The surface this binder covers is a mixed one: a short strand edge with a proline at its end, loops carrying an isoleucine, a methionine and a tryptophan, and helices that offer small greasy side chains beside charged ones. It belongs to the target, a putative pre-16S rRNA nuclease from Planctomycetota. The binder is a small three-helix protein. Every structure and every outcome here is computed; nothing has been measured, so "above" and "below" always refer to predicted binding.

Target: MARILGVDFGSRRVGLAVSDPSGRIASPLTTLEVPKNPSALLQLVLREARAWEAGEIVLGLPLNMDGSEGPQARRTREFGASLARAGGIPVRYWDERLSSHAAKDSLDQTGMSRDWKRSRIDTVAAAVILQSCLDALASSNNADEPPAEPAD
Starting design: DEEILDLFEEKIEEARTPEEAAAAILHLAMRYQRRRRAGRLSPASKRRYRRLRRVAFRKFDEFAEEERRRRRR

This is the structural model for those sequences.
């Protein structure tokens, strides 16, 4: 099995996470500051994907709460198309509405400092988005978990 | 569930940053809630989830404190 790279694409920062080789557990990797040159961000993400030999990229899709796409979701899809074209790696979009919000709420309960969260929340969120996708894929393949919690 | 918890335990043991520990805490909490809602938690699994979360919290606290000390210097 190849590793999967998780990406939380933001306007100022991009969070990265990576799976283990069996595609079961997501771990946070790093947070990238979005450079002024858009092609530089693309290359930084592809460098990580190549370094980890990722066979797929999971890109969080920031839908509005009603499920509609806003400007950030459209930019995310444009970035994903660029990644797929330039890197030759399949890109999967993953709805982050509930899993990302639940992760952020749970962090507030841990007593982590506001400054730490502000600087690192994106890599943790990327890991949660990726893990949500991995769990959903495992459920559809093996069906040991109840069907009451699809990732969508 | 035992297989995935073995992997989580390994990841917690390997964690070297507050981010890694925090991610483990969140993954365990979200998975626990899903399985609890589904009624698929044995008493042994509940105890294992609690133990792993406690270890991950301890590691997070240690790493976060080390990071704060470095920033003050």
């Amino acid at each position: 099995m190849a590793r999967i790279l998780g990406v939380d694409f933001g306007s100022r920062r991009v969070g990265l996470a990576v799976s283990d080789p069996s595609g079961r557990i997501a771990s946070p990797l790093t947070t990238l500051e979005v450079p002024k040159n858009p092609s530089a961000l693309l290359q930084l993400v592809l460098r990580e994907a190549r370094a980890w030999e990722a066979g797929e990229i999971v890109l969080g899709l920031p839908l509005n709460m009603d499920g509609s796409e806003g400007p950030q979701a459209r930019r995310t899809r444009e970035f994903g198309a660029s990644l797929a074209r330039a890197g030759g790696i399949p890109v999967r979009y993953w709805d982050e509405r509930l899993s990302s919000h639940a992760a952020k709420d749970s962090l507030d309960q841990t007593g982590m400092s506001r400054d730490w969260k502000r600087s690192r929340i994106d890599t943790v969120a990327a890991a949660v988005i990726l893990q949500s996708c991995l769990d959903a894929l495992a459920s559809s393949n093996n069906a040991d978990e109840p069907p009451a919690e699809p990732a969508d | 569930d035992e297989e995935i918890l073995d992997l989580f335990e390994e990841k917690i043991e390997e964690a070297r940053t507050p981010e890694e520990a925090a991610a483990a805490i969140l993954h365990l909490a979200m998975r626990y809630q899903r399985r609890r809602r589904a009624g698929r938690l044995s008493p042994a699994s509940k105890r294992r989830y609690r133990r792993l979360r406690r270890v991950a919290f301890r590691k997070f606290d240690e790493f976060a404190e080390e990071e704060r000390r470095r920033r003050r210097r």

The starting design is the first parent. Each trial edits the current parent, and a variant that scores above it takes its place.

Problem. Trial 1 changes K to Y at position 11, E to L at position 20 and R to Y at position 34. On helix 1, K11 touches the target's I25. On helix 2, E20 rests against the target's P28, and R34 forms a salt bridge with the target's D135. Can these larger or greasier side chains do as well?

Solution. The variant scores about level with the parent, which stays. Y11 still touches I25, adds S27 and hydrogen-bonds to the backbone of A26; L20 keeps P28; Y34 gives up D135 for a hydrogen bond to S139. Perhaps the polar contacts gained offset the lost charge pair.

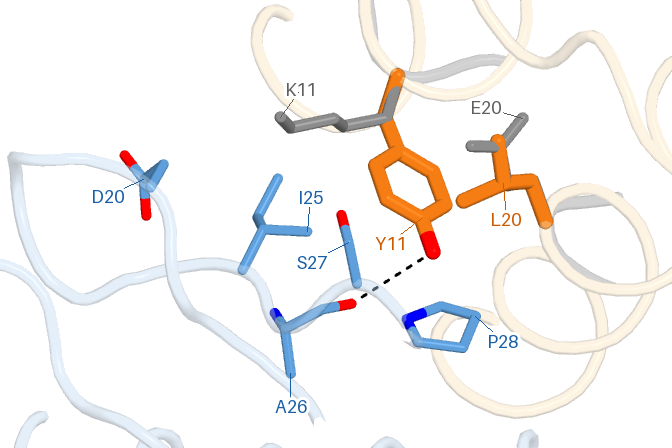
Close-up of K to Y at position 11 and E to L at position 20, with the old side chains gray, the new ones orange and the target's D20, I25, A26, S27 and P28 blue. The close-ups each come from a single predicted structure, whose polar contacts are dashed; some don't hold up in repeat predictions, and the text doesn't count them.

Problem. Trial 2 makes three edits: I to L at position 4, P to E at position 18 and E to M at position 19. I4 touches the target's I25, and P18 touches its W116. E19, on helix 2, lies against P28, W116, R120 and V124 and forms a salt bridge with R120. What happens when that charge becomes a greasy methionine?

Solution. It scores below the parent, which stays. The variant's interface is not predicted clearly enough to read new contacts. Losing the negative partner of R120 is a likely factor, though three edits came together.

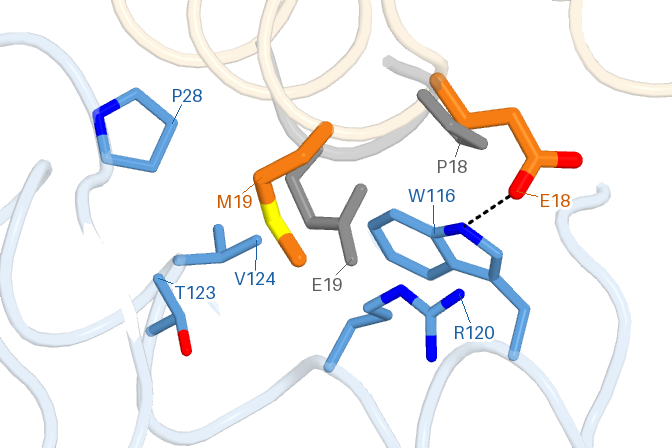
Close-up of E to M at position 19 and P to E at position 18, near the target's P28, W116, R120, T123 and V124.

Problem. Trial 3 is a single edit, A to V at position 64 on helix 3. A64 has no steady contact with the target. Does a slightly larger greasy side chain find one?

Solution. Hardly: the score is about level, and the parent stays. V64 only grazes the target's W116, probably too slight a contact to matter.

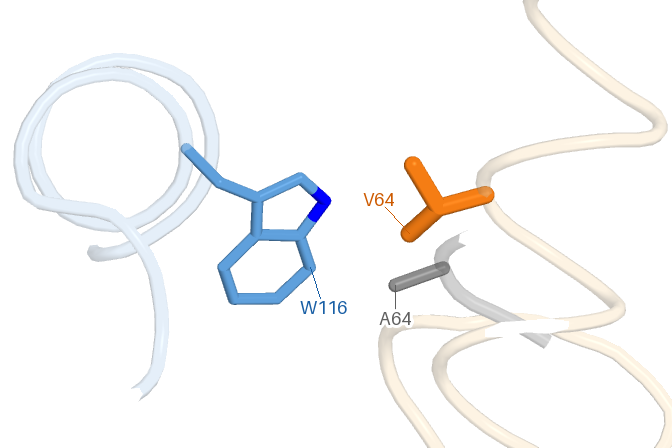
Close-up of A to V at position 64, with the target's W116.

Problem. Trial 4 edits helix 2 with R to Y at position 31, R to H at position 34 and R to I at position 37. R31 and R34 both form salt bridges with the target's D135, while R37 touches nothing steadily. Can D135 do without both arginines?

Solution. The variant scores below the parent, which is kept. Its new contacts cannot be read with confidence. The likely reason is that D135 loses both of its positive partners at once.

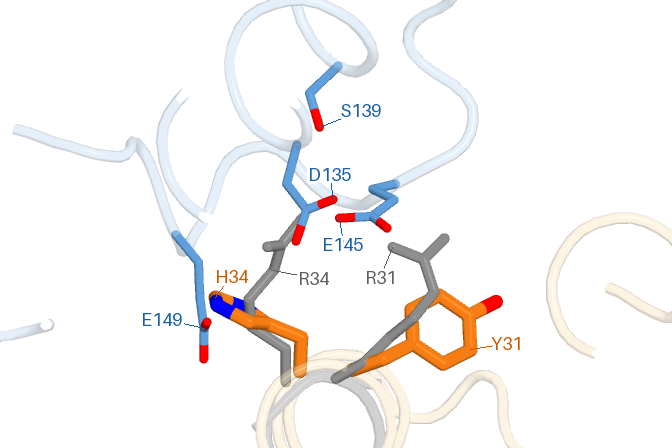
Close-up of R to H at position 34 and R to Y at position 31, laid onto the parent's pose, with the target's D135, S139, E145 and E149.

Problem. Trial 5 pairs E to L at position 19 with R to Y at position 31. E19 holds the target's R120 and R31 holds its D135, each by a salt bridge. Can greasy and aromatic side chains stand in for these charges?

Solution. Again the score falls below the parent's, and the parent stays. No reliable new contacts emerge. Both edits remove a charge that had an opposite partner, which probably hurts, but the trial cannot say which matters more.

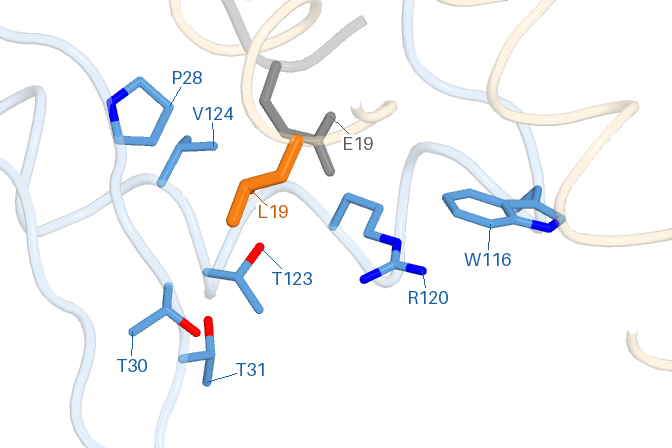
Close-up of E to L at position 19, with the target's P28, T30, T31, W116, R120, T123 and V124.

Problem. Trial 6 changes H to Q at position 27 and R to K at position 36, both on helix 2. H27 hydrogen-bonds to the backbone of the target's A26 and touches A127, V128 and Q131. R36 has no steady contact. Does glutamine suit this spot?

Solution. This variant scores above the parent and becomes the new parent. Q27 hydrogen-bonds to the backbone of both A26 and A127 and still touches Q131; K36 remains without contact. The extra hydrogen bond is a plausible reason, though the two edits were not separated.

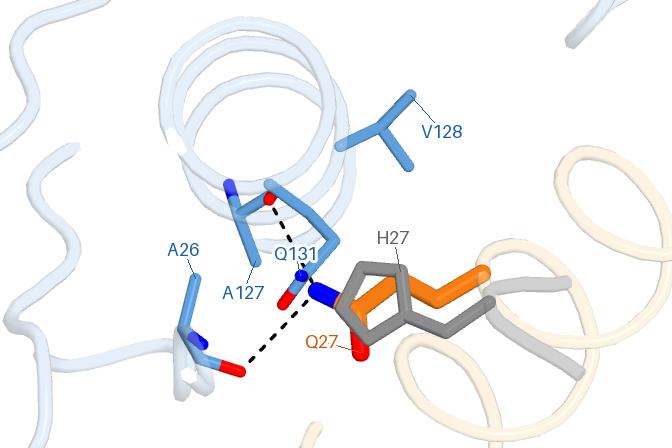
Close-up of H to Q at position 27, with the target's A26, A127, V128 and Q131.

Problem. Trial 7 changes L to E at position 7 on helix 1. L7 lies against the target's R24 and I25. Could a negative charge beside R24 be worth more than a greasy side chain on I25?

Solution. No: it scores far below the parent, which stays. The predicted interface is too uncertain to show what E7 touches. A charge placed against greasy I25 is the likely fault.

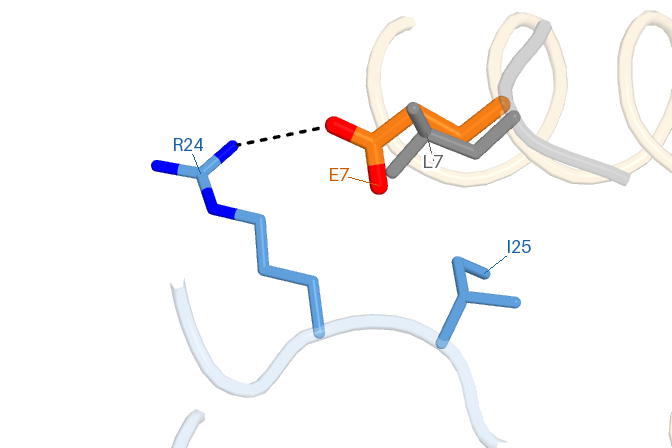
Close-up of L to E at position 7, with the target's R24 and I25.

Problem. Trial 8 returns to that position with L to A at position 7, joined by R to Q at position 40. L7 touches R24 and I25 as before, and R40, in a loop, forms a salt bridge with the target's E145. Is a small greasy side chain enough?

Solution. The variant scores below the parent, so the parent stays. Its contacts are not dependable. Alanine offers less greasy surface than leucine, which may explain the drop, but the loss at position 40 may share the blame.

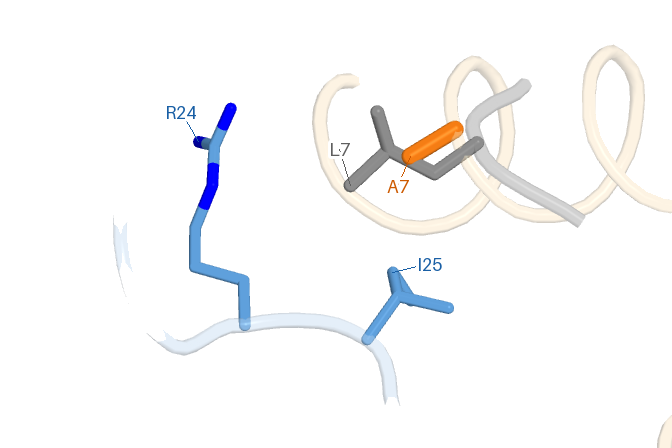
Close-up of L to A at position 7, with the target's R24 and I25.

Problem. Trial 9 is M to D at position 30 on helix 2. M30 touches the target's S99, A102 and V128. What does trading this greasy side chain for a short, charged one do?

Solution. It scores far above the parent and becomes the new parent. Yet D30 makes only glancing contact with L98, S99, A102 and S132, so the contacts do not explain the size of the gain. Nearby serines may suit a polar side chain better than a greasy one.

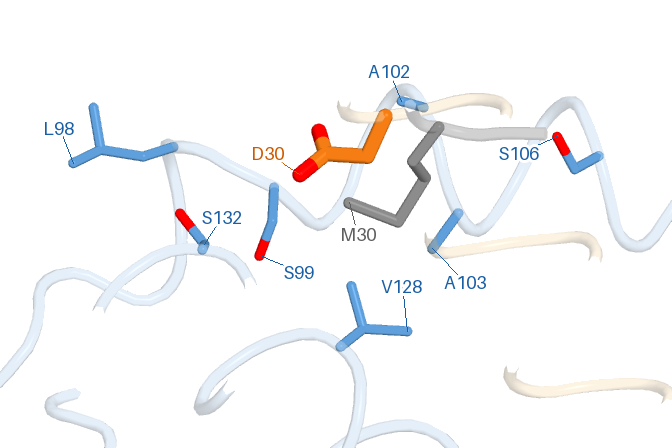
Close-up of M to D at position 30, with the target's L98, S99, A102, A103, S106, V128 and S132.

Problem. Trial 10 combines F to E at position 8, K to F at position 11 and E to Y at position 67. F8 touches the target's I25 and Q131. K11 touches I25 and S27 and hydrogen-bonds to the backbone of A26. E67, on helix 3, forms a salt bridge with R120. Can the interface absorb all three swaps?

Solution. It scores far below the parent, which stays, and no trustworthy contacts remain to read. Greasy and charged side chains have been exchanged against their partners, a likely cause, but no single edit can be blamed.

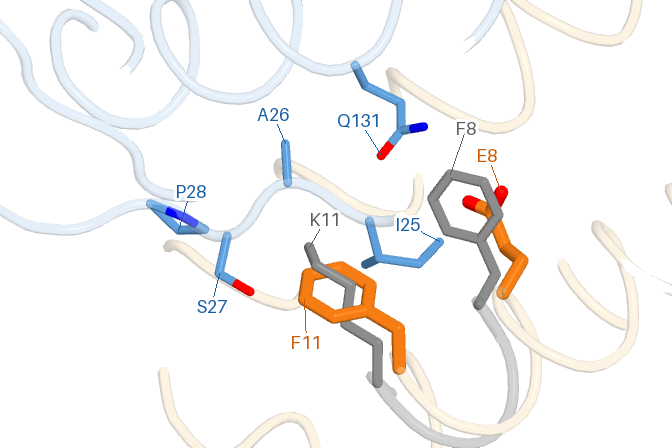
Close-up of K to F at position 11 and F to E at position 8, with the target's I25, A26, S27, P28 and Q131.

Problem. Trial 11 tests L to F at position 7. L7 still lies against the target's R24 and I25. Does a bigger, aromatic side chain improve the fit?

Solution. The score drops far below the parent's, and the parent stays. F7 touches the same two residues, and the binder's I4 even gains R24, so the contacts do not explain the loss. Ring size may be the trouble.

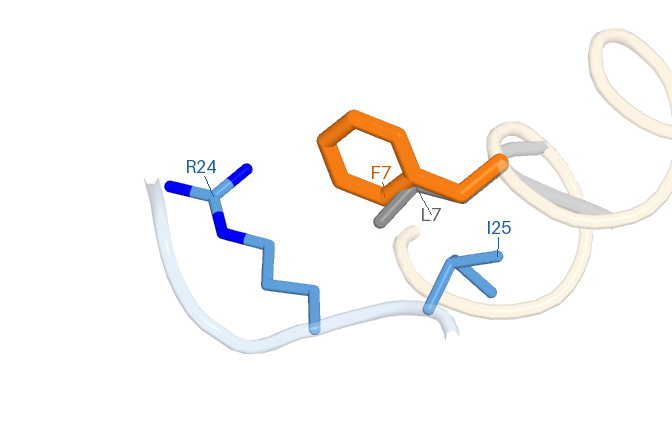
Close-up of L to F at position 7, with the target's R24 and I25.

Problem. Trial 12 isolates E to I at position 19. E19 touches the target's P28, W116, R120, T123 and V124 and forms a salt bridge with R120. How much does the charge matter by itself?

Solution. A great deal, it seems: the variant scores far below the parent, which is kept. I19 still touches R120, T123 and V124 but loses the salt bridge, P28 and W116. The binder's E20 also loses P28, and its A22 loses V124. The missing charge pair is the likeliest reason.

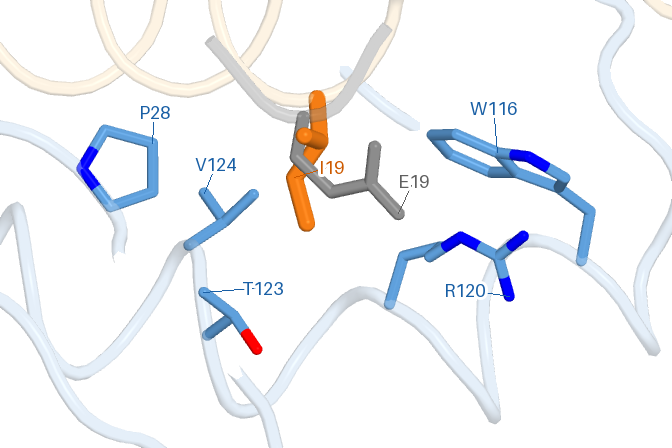
Close-up of E to I at position 19, with the target's P28, W116, R120, T123 and V124.

Problem. Trial 13 changes F to L at position 57 and F to Y at position 60, both on helix 3. F57 touches the target's Q109 and T110; F60 touches M112 and W116. Are both phenylalanines needed?

Solution. The score is about level, and the parent stays. L57 loses its steady contacts, while Y60 keeps M112, hydrogen-bonds to its backbone and lets go of W116. That new bond may balance the losses.

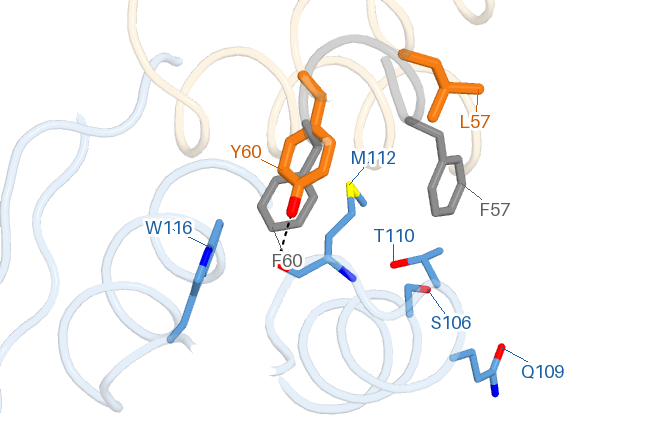
Close-up of F to Y at position 60 and F to L at position 57, with the target's S106, Q109, T110, M112 and W116.

Problem. Trial 14 makes the gentlest change at position 7, L to I. The leucine touches the target's R24 and I25. Does the same greasy bulk in another shape serve equally well?

Solution. It scores below the parent, which stays. I7 keeps both contacts and the binder's I4 gains R24, though K11 loses S27. These small shifts do not clearly account for the result; side-chain shape may matter here.

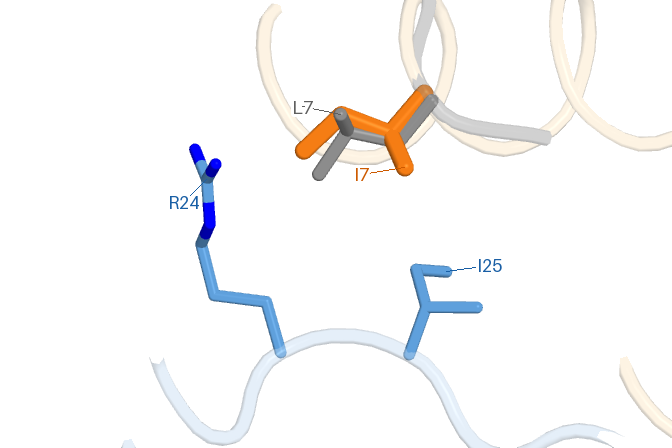
Close-up of L to I at position 7, with the target's R24 and I25.

Problem. Trial 15 pairs K to A at position 11 with Q to H at position 27. K11 touches the target's I25 and S27 and hydrogen-bonds to the backbone of A26. Q27 hydrogen-bonds to the backbone of A26 and A127 and touches V128 and Q131. Can both polar side chains be trimmed back?

Solution. The variant scores below the parent, and the parent stays. A11 only grazes I25, and H27 keeps the bond to A26 but not the one to A127. Fewer hydrogen bonds is the likely reason, shared between the edits.

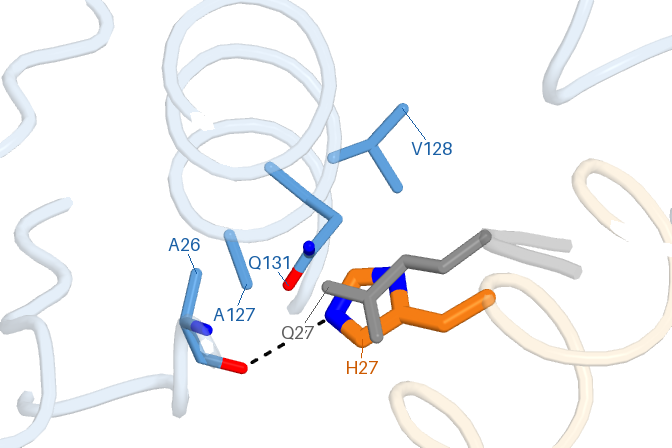
Close-up of Q to H at position 27, with the target's A26, A127, V128 and Q131.

Problem. Trial 16 brings R to Q at position 34, D to R at position 61 and R to A at position 71. R34 forms a salt bridge with the target's D135, D61 touches nothing steadily, and R71 sits near R120, a like charge. What does this reshuffling of charge do?

Solution. It scores above the parent and becomes the new parent. None of the three new side chains has a steady contact, but the binder's A22 and I25 now touch M112, and its I4 touches R24. Relief of the repulsion at R120 may help; the trial does not isolate it.

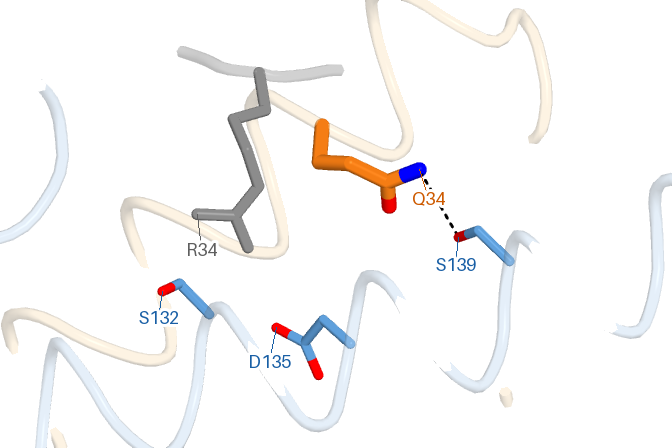
Close-up of R to Q at position 34, with the target's S132, D135 and S139.

This variant is the best design overall, and it scores far above the start. It carries Q27, K36, D30, Q34, R61 and A71.

Final design: DEEILDLFEEKIEEARTPEEAAAAILQLADRYQQRKRAGRLSPASKRRYRRLRRVAFRKFREFAEEERRRARR

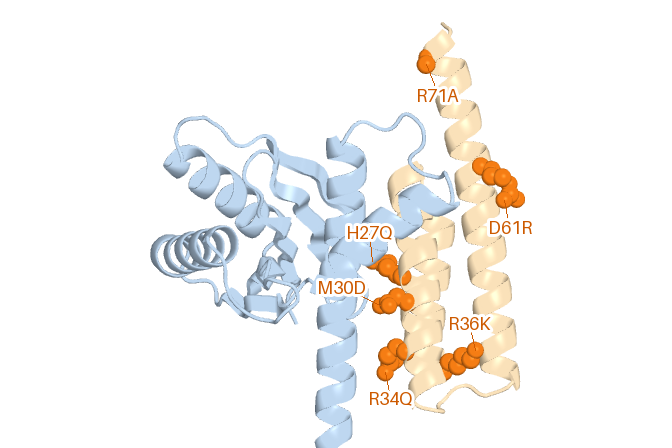
The whole final complex, with the target pale blue, the binder pale orange and the side chains that differ from the start as orange spheres.

What does this target want from a binder? The predictions favor leucine at position 7, against the target's R24 and I25: glutamate, phenylalanine and isoleucine all score lower on their own, and alanine does so alongside another edit. They favor glutamate at position 19, facing R120; isoleucine alone costs a lot, and leucine and methionine fail in company. Position 27 wants a polar side chain that reaches the backbone of A26 and A127, with glutamine ahead of histidine, though never tested alone. Aspartate at position 30 is strongly favored over methionine, for reasons the contacts leave open.

Other lessons are softer. An arginine at position 31 seems worth keeping opposite D135, while position 34 can apparently give up its charge if R31 remains. Position 11 appears to suit a side chain that can hydrogen-bond to the backbone of A26, as lysine and tyrosine do. Position 60 accepts phenylalanine or tyrosine near M112. F8 against I25 and E67 against R120 look sensible, but were challenged only together. Best avoided are charges pressed on I25, greasy replacements for E19, and positive side chains crowding R120.